A tryptophan sits in a loop of the target, a DUF3224 domain-containing protein from an unclassified Streptomyces, near strands rich in phenylalanine and tyrosine. The binder is a 122-residue nanobody, numbered sequentially along its chain. Nothing here is measured: all structures and outcomes are computed predictions.

Target sequence: MPTSSSAPATPATPAPASAPASAQTGGVFTFADWQEHPLGPQGTTPRLAQASVTNSFTGRIEAPATACAYTVAYTGDDTGTYTGMELVSGSVDGREGAFVLEERGTFGPTGTTCHFEVVPGSATGELTGLTGTGGFTSRHGEPSVTYTFTYDIA

Starting nanobody: QVQLVESGGALVQPGGSLRLSCAASGFDDDNPKMRWYRQAPGKEREWVATISSDSRFIAYEDSVKGRFTISRDDARNTVYLQMNSLKPEDTAVYYCAKRLPYYSAIFPAMSWGQGTQVTVSS

In silico complex, binder last:
């Protein structure tokens, strides 16, 4: 049996954006000030709500207070899906600017899974041209959320 | 200040039954949605059962379906977990939990009780 199993990737390219500009790391965010407002009839499922939350990102993304808004569709008690937008003002790996994340997730009795991507054309400043995707899986009752974010800046 | 107090944990033989209680006090809202979790030594806390405020939604983790029953007594602000046909793998500290007042289903913060030990000895 060959013994070389997990050798480091060998980069072959001298390209300027190659090494870890698209690294697979992320960070942590915390959340505060969740507000939720019913839309339409309540009391049974399906039901709909709009929500806002302020997130604080550290790690690959640094942002002290985002503006985040969701539409939440409940298909059971504490179960459903959501979509929304998050305006991030801060930095990505030290490059400063603002950008918008489009987010989509599911939640259930034990936790939440979310995927997000940078809205094309939304990035400003040193982040102009930013594209990227990321996500998280959180468990209920945790005070912070670990996220991943993979990006490129053209 | 929310307080949750679990009770009823004990040492039982396989195949036995226990009823756990979770008494709640200090809530801002009536008849809150309540959940049971459990944590075996060295493992992550896992969800066991949920009951909604009006008891219209009840859900169980797959491994306990048909053996465990969650219920509530709203007059006493108490939630129960009836556990039948207990197995050694049900050995854990059992916690009840309530979502804190941020109303988030996406990023819930939980109030936890201190837990009650259930041991199923083979």
């Amino acid at each position: 049996m060959p013994t070389s199993s997990s050798a480091p990737a060998t980069p072959a390219t001298p390209a300027p954006a190659s090494a870890p500009a698209s690294a697979q790391t992320g960070g942590v965010f915390t959340f505060a000030d969740w507000q939720e407002h019913p839309l339409g009839p309540q009391g049974t499922t399906p039901r709909l709500a709009q929500a806002s939350v302020t997130n604080s990102f550290t790690g690959r993304i640094e942002a002290p207070a985002t503006a985040c808004a969701y539409t939440v569709a409940y298909t059971g008690d504490d179960t459903g899906t959501y979509t929304g937008m998050e305006l991030v003002s801060g930095s990505v790996d030290g490059r400063e600017g603002a950008f918008v994340l489009e987010e989509r997730g599911t939640f259930g009795p034990t936790g939440t899974t979310c995927h997000f991507e940078v809205v094309p054309g939304s990035a400003t400043g040193e982040l102009t041209g930013l594209t990227g995707t990321g996500g998280f899986t959180s468990r209920h009752g945790e005070p912070s959320v670990t996220y991943t974010f993979t990006y490129d800046i053209a | 200040q929310v307080q949750l107090v679990e009770s009823g944990g004990a040492l039982v033989q396989p195949g036995g039954s226990l009823r756990l209680s979770c008494a709640a006090s200090g809530f801002d809202d009536d008849n809150p949605k309540m959940r049971w979790y459990r944590q075996a030594p060295g493992k992550e806390r896992e969800w066991v059962a949920t009951i909604s405020s009006d008891s219209r939604f009840i859900a169980y983790e797959d491994s306990v379906k048909g053996r465990f029953t969650i219920s509530r007594d709203d007059a006493r602000n108490t939630v129960y977990l009836q556990m039948n046909s207990l197995k050694p793998e049900d050995t854990a500290v059992y916690y009840c939990a309530k979502r804190l007042p941020y109303y988030s289903a996406i990023f819930p913060a939980m109030s936890w009780g201190q837990g009650t030990q259930v041991t199923v000895s083979s």

Each round changes the reference, the best design so far, which is initially the starting nanobody.

In round 1, the binder bearing F to K at position 57, R to M at 99, Y to K at 102 and I to D at 106 is predicted to underperform the reference. Position 57 lies in CDR2 and the others in CDR3. Neither design settles convincingly on the target, so contacts cannot explain the difference. The changes are dropped.

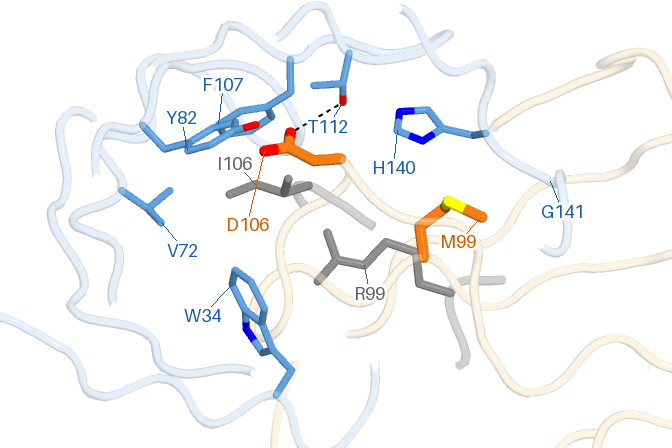
Changes I to D at 106 and R to M at 99 appear with target W34, Y82 and H140, with old side chains gray, new ones orange and target residues blue. Dashes in these pictures mark polar contacts in a single prediction; some don't hold up in repeat predictions, and the text doesn't count them.

If round 2's change, S to P at position 104, goes ahead, the reference is expected to be outperformed. The nanobody now has a credible placement, with this CDR3 proline against target F31 and W34. Proline offers aromatic rings a compact nonpolar surface and restricts its own backbone, and either property may help. The change is kept.

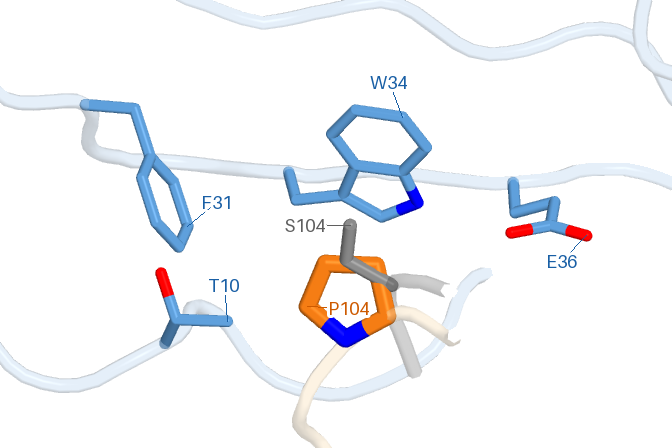
The change S to P at 104 appears with target F31, W34 and E36.

Round 3 evaluates S to N at position 52, S to P at 53 and M to L at 110, and the prediction is favorable. In CDR2, N52 hydrogen-bonds to target D77, which the shorter serine only grazes, while position 53 has no lasting contact either way. In CDR3, leucine takes over methionine's packing against target H140. The hydrogen bond is a plausible contributor, but the three changes share the credit and all carry forward.

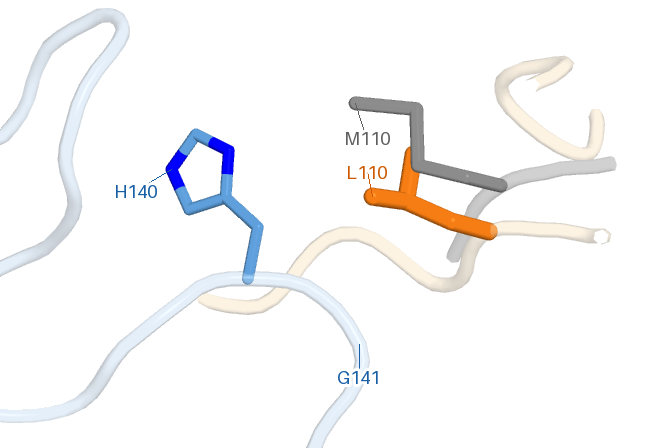
The change M to L at 110 appears with target H140 and G141.

In round 4, the binder bearing F to Y at position 57 is predicted to perform like the reference. Either ring rests against target D77, and the added hydroxyl finds no target partner. Binder Y103 gains packing against target F31 without evident benefit. Phenylalanine stays.

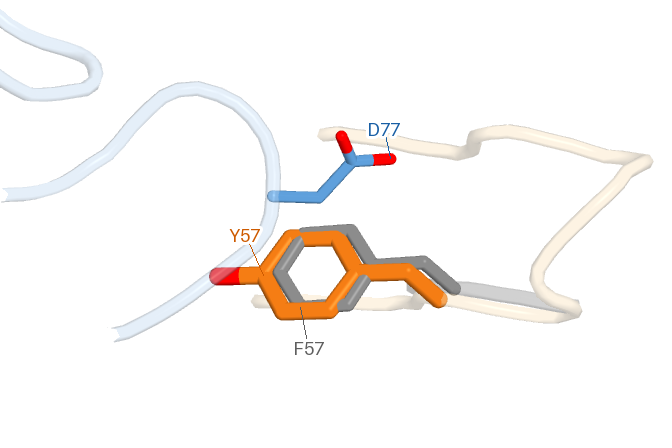
The change F to Y at 57 appears with target D77.

If round 5's change, K to N at position 33, goes ahead, the reference is expected to remain the better binder. This CDR1 lysine forms salt bridges with target D77 and D78. Asparagine, shorter and uncharged, only brushes D78, and binder R99 also loses its packing there. The acidic pair appears to favor a long, positive side chain at 33, so lysine stays.

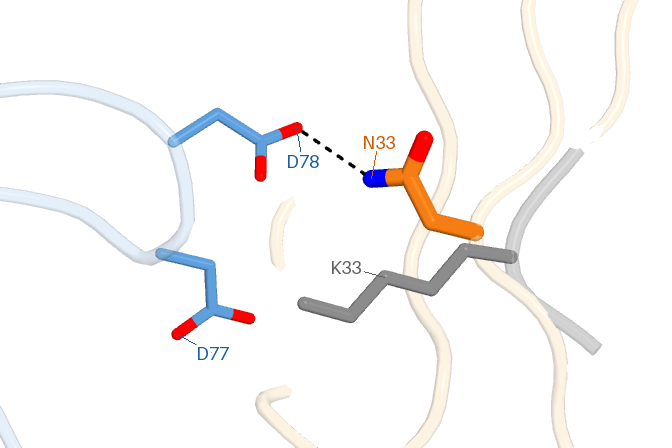
The change K to N at 33 appears with target D77 and D78.

Round 6 evaluates P to Y at position 104, and the prediction is strongly unfavorable. Proline's fit against target F31 and W34 gives way to a complex with no reliable arrangement. An aromatic patch does not necessarily welcome another aromatic ring: tyrosine is much larger and lacks the backbone constraint that may shape this loop. Proline stays.

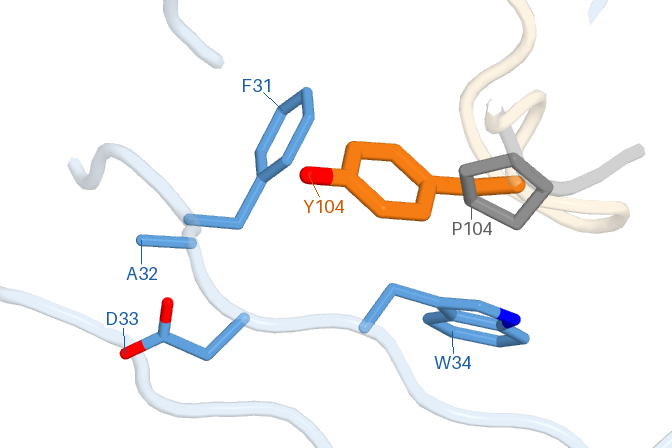
The change P to Y at 104 appears with target F31 and W34.

In round 7, the binder bearing R to D at position 99 is predicted to match the reference. Arginine packs against target D78 and forms a salt bridge with it, whereas aspartate makes no stable contact. Binder E44 also loses packing against target R139. The contacts do not explain this tolerance, a reminder that a modelled salt bridge can be dispensable. The reference stands.

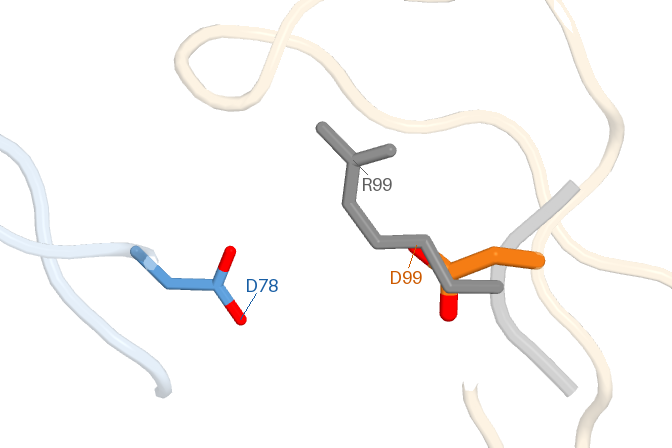
The change R to D at 99 appears with target D78.

If round 8's changes go ahead, N to Y at position 52, R to Y at 99 and P to F at 104, the reference is expected to be much the better binder. Large rings replace the partners of target D77, D78, F31 and W34, and the nanobody's placement becomes uncertain. Round 6 makes position 104 a suspect, although this combination cannot isolate it. None is kept.

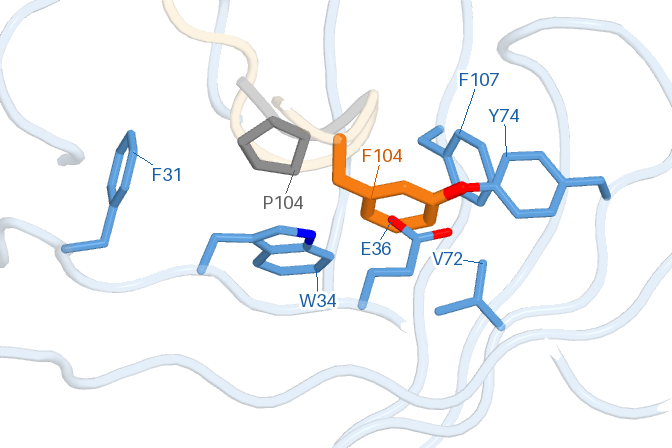
The change P to F at 104 appears with target F31, W34 and Y74.

Round 9 evaluates R to Y at position 99, F to I at 107 and L to H at 110, and the prediction is strongly unfavorable. In the reference, binder F107 nestles among target F29, F31, W34, F136 and V145, while binder R99 and L110 meet target D78 and H140, respectively. With all three CDR3 contacts altered, no dependable binding mode emerges and no single change can be blamed. The set is discarded.

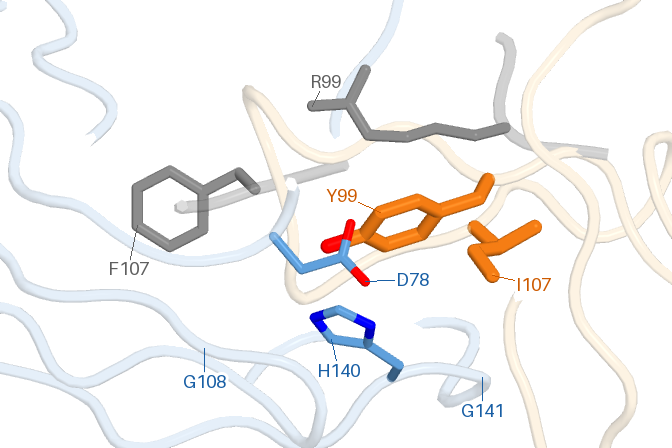
Changes F to I at 107 and R to Y at 99 appear with target D78 and H140, with the old binder overlaid on the new pose.

In round 10, the binder bearing F to L at position 107 is predicted to perform like the reference. Leucine retains target F29, F31 and V145 but gives up W34 and F136. Packing also lapses between binder E44 and target R139, and between binder I106 and target T112. A smaller hydrophobic group apparently suffices, but brings no gain, so phenylalanine remains.

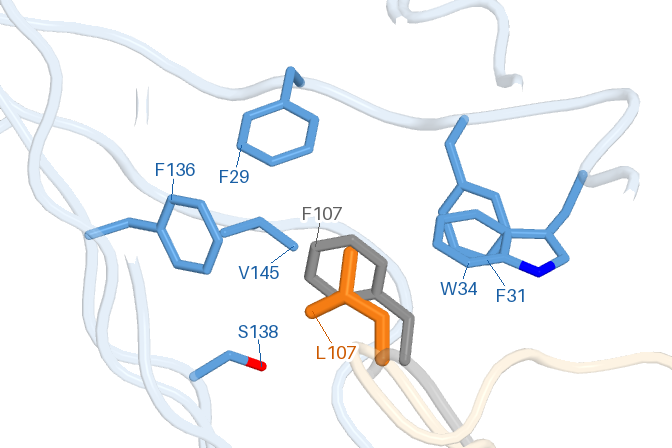
The change F to L at 107 appears with target F29, F31, W34, F136 and V145.

If round 11's changes go ahead, D to S at position 54, P to A at 104 and A to L at 105, the reference is expected to bind far better. Binder D54 in CDR2 has no persistent contact, but P104 meets target F31 and W34, and A105 lies against target D78 and F107. The variant cannot be placed reliably, plausibly because these adjacent CDR3 contacts are disturbed. It is set aside.

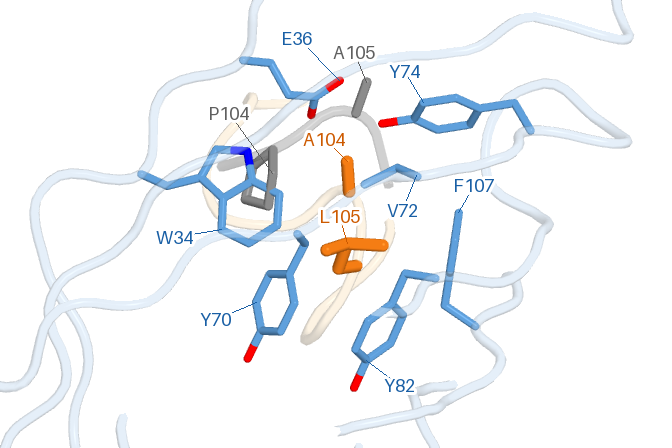
Changes A to L at 105 and P to A at 104 appear with target W34, Y74 and F107, with the old binder overlaid on the new pose.

Round 12 evaluates R to T at position 35, P to Y at 104 and I to M at 106, and the prediction is unfavorable. In CDR1, threonine loses arginine's salt bridge to target D78 and hydrogen bond to H140. Tyrosine finds no steady partner. Methionine keeps target W34, Y82 and F107, but lacks isoleucine's packing against V72 and T112 and its backbone hydrogen bond to T112. The nanobody shifts, and its E44 loses a salt bridge to target R139. The losses cannot be apportioned, and the reference stands.

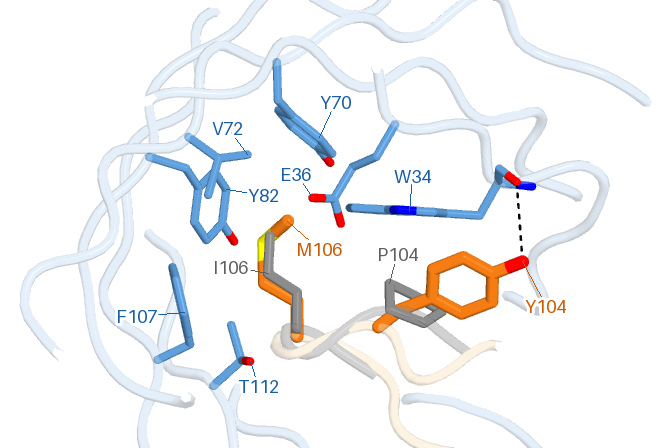
Changes I to M at 106 and P to Y at 104 appear with target W34, V72, Y82 and T112.

In round 13, the binder bearing K to R at position 33, Y to W at 102, P to V at 108 and A to K at 109 is predicted to outperform the reference by a wide margin. R33 preserves the salt bridges to target D77 and D78. W102 reaches target P2, where tyrosine has no regular contact. V108 keeps target H140 and adds D78, though a backbone hydrogen bond to G141 disappears, and K109 merely skims G141.

Elsewhere, binder R35 gains a hydrogen bond to the backbone of target P109. Binder W47 loses packing against target T110, as does binder I106 against target V72 and T112. The new contacts may outweigh the losses, but no change is isolated. All four carry forward.

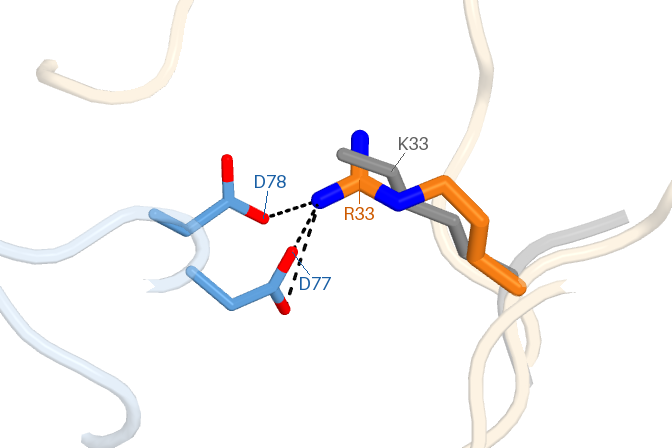
The change K to R at 33 appears with target D77 and D78.

If round 14's change, A to L at position 105, goes ahead, the new reference is expected to remain far superior. Alanine's methyl group fits against target D78 and F107, whereas leucine leaves the nanobody without a convincing placement. The space is probably too tight for the larger group, which may also bear on round 11. Alanine stays.

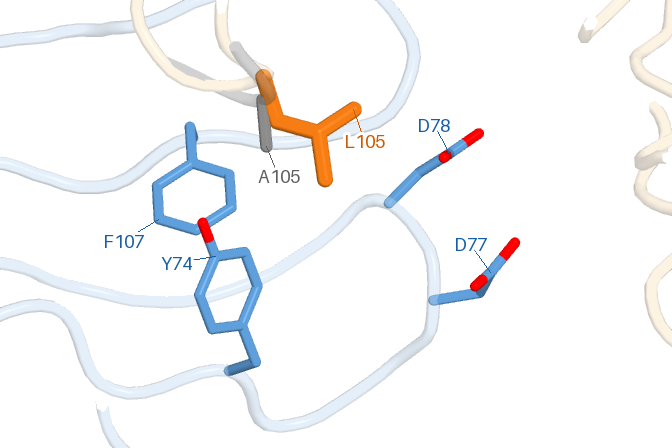
The change A to L at 105 appears with target Y74, D78 and F107.

Round 15 evaluates F to Y at position 57, R to D at 99, W to P at 102 and Y to T at 103, and the prediction is unfavorable. Y57 gains a hydrogen bond to target D78, but D99 loses that partner. P102 trades packing against target P2 for a glancing contact with W34, and T103 loses tyrosine's faint contacts. The nanobody shifts, and its R33 and R35 lose their salt bridges to the acidic pair. Packing regained by binder W47 and I106 apparently cannot compensate. The changes are dropped.

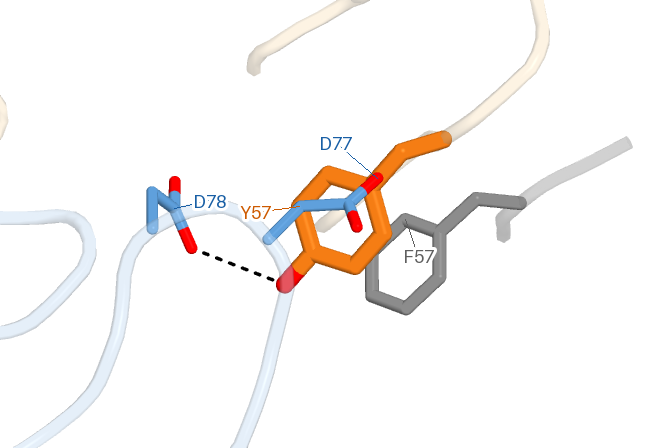
The change F to Y at 57 appears with target D77 and D78.

In round 16, the binder bearing F to Y at position 57, R to D at 99, P to D at 101 and W to P at 102 is predicted to underperform the reference. Y57 again hydrogen-bonds to target D78, while none of the three new CDR3 residues holds a contact. The nanobody moves, and its R33 and R35 lose their salt bridges to D78. The changes at 57 and 99 are individually neutral in an earlier reference, so the cost may lie in combining them or in reshaping the loop. None is adopted.

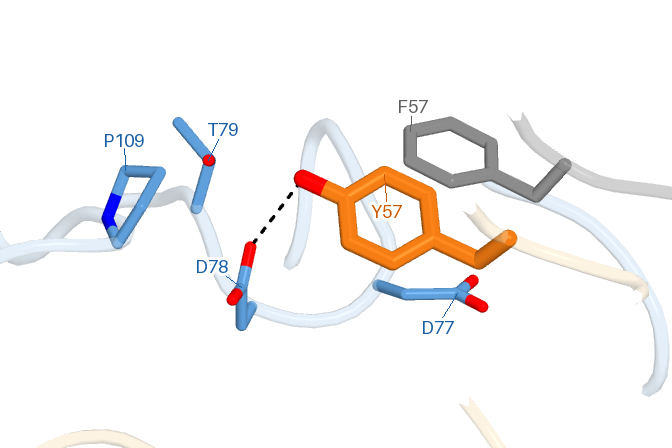
The change F to Y at 57 appears with target D77, D78, T79 and P109.

The best design is that of round 13, which includes the changes from rounds 2 and 3. It is predicted to bind far better than the start, with moderate confidence in its modelled interface.

Final nanobody: QVQLVESGGALVQPGGSLRLSCAASGFDDDNPRMRWYRQAPGKEREWVATINPDSRFIAYEDSVKGRFTISRDDARNTVYLQMNSLKPEDTAVYYCAKRLPWYPAIFVKLSWGQGTQVTVSS

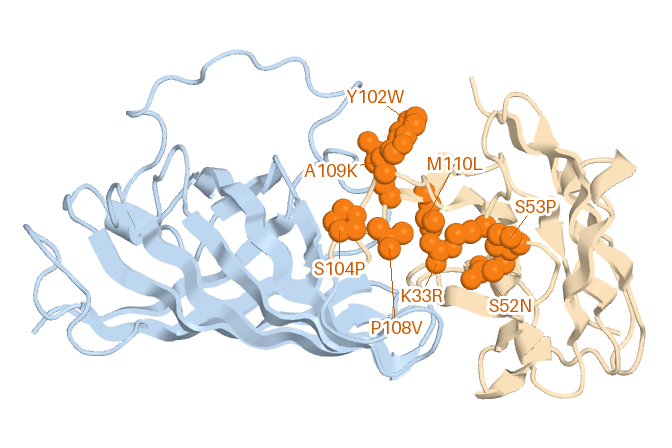
The final complex shows the target in pale blue and the binder in pale orange, with side chains that differ from the start as orange spheres.

The predictions favor a binder that serves two neighboring surfaces. The aromatic patch around target W34 takes a nonpolar stretch of CDR3: proline at 104, a small alanine at 105, isoleucine at 106, and phenylalanine or leucine at 107. Target D77 and D78 take lysine or arginine at binder position 33, supported by R35, N52 and an aromatic ring at 57, while the salt bridge from 99 appears dispensable on its own. Binder W102 against target P2, and V108 and L110 against target H140, extend the interface, though their individual value is untested. The predictions argue against an aromatic ring at 104, added bulk at 105, a short neutral residue at 33, and combinations that pull the CDR1 charges away from the target's acidic pair.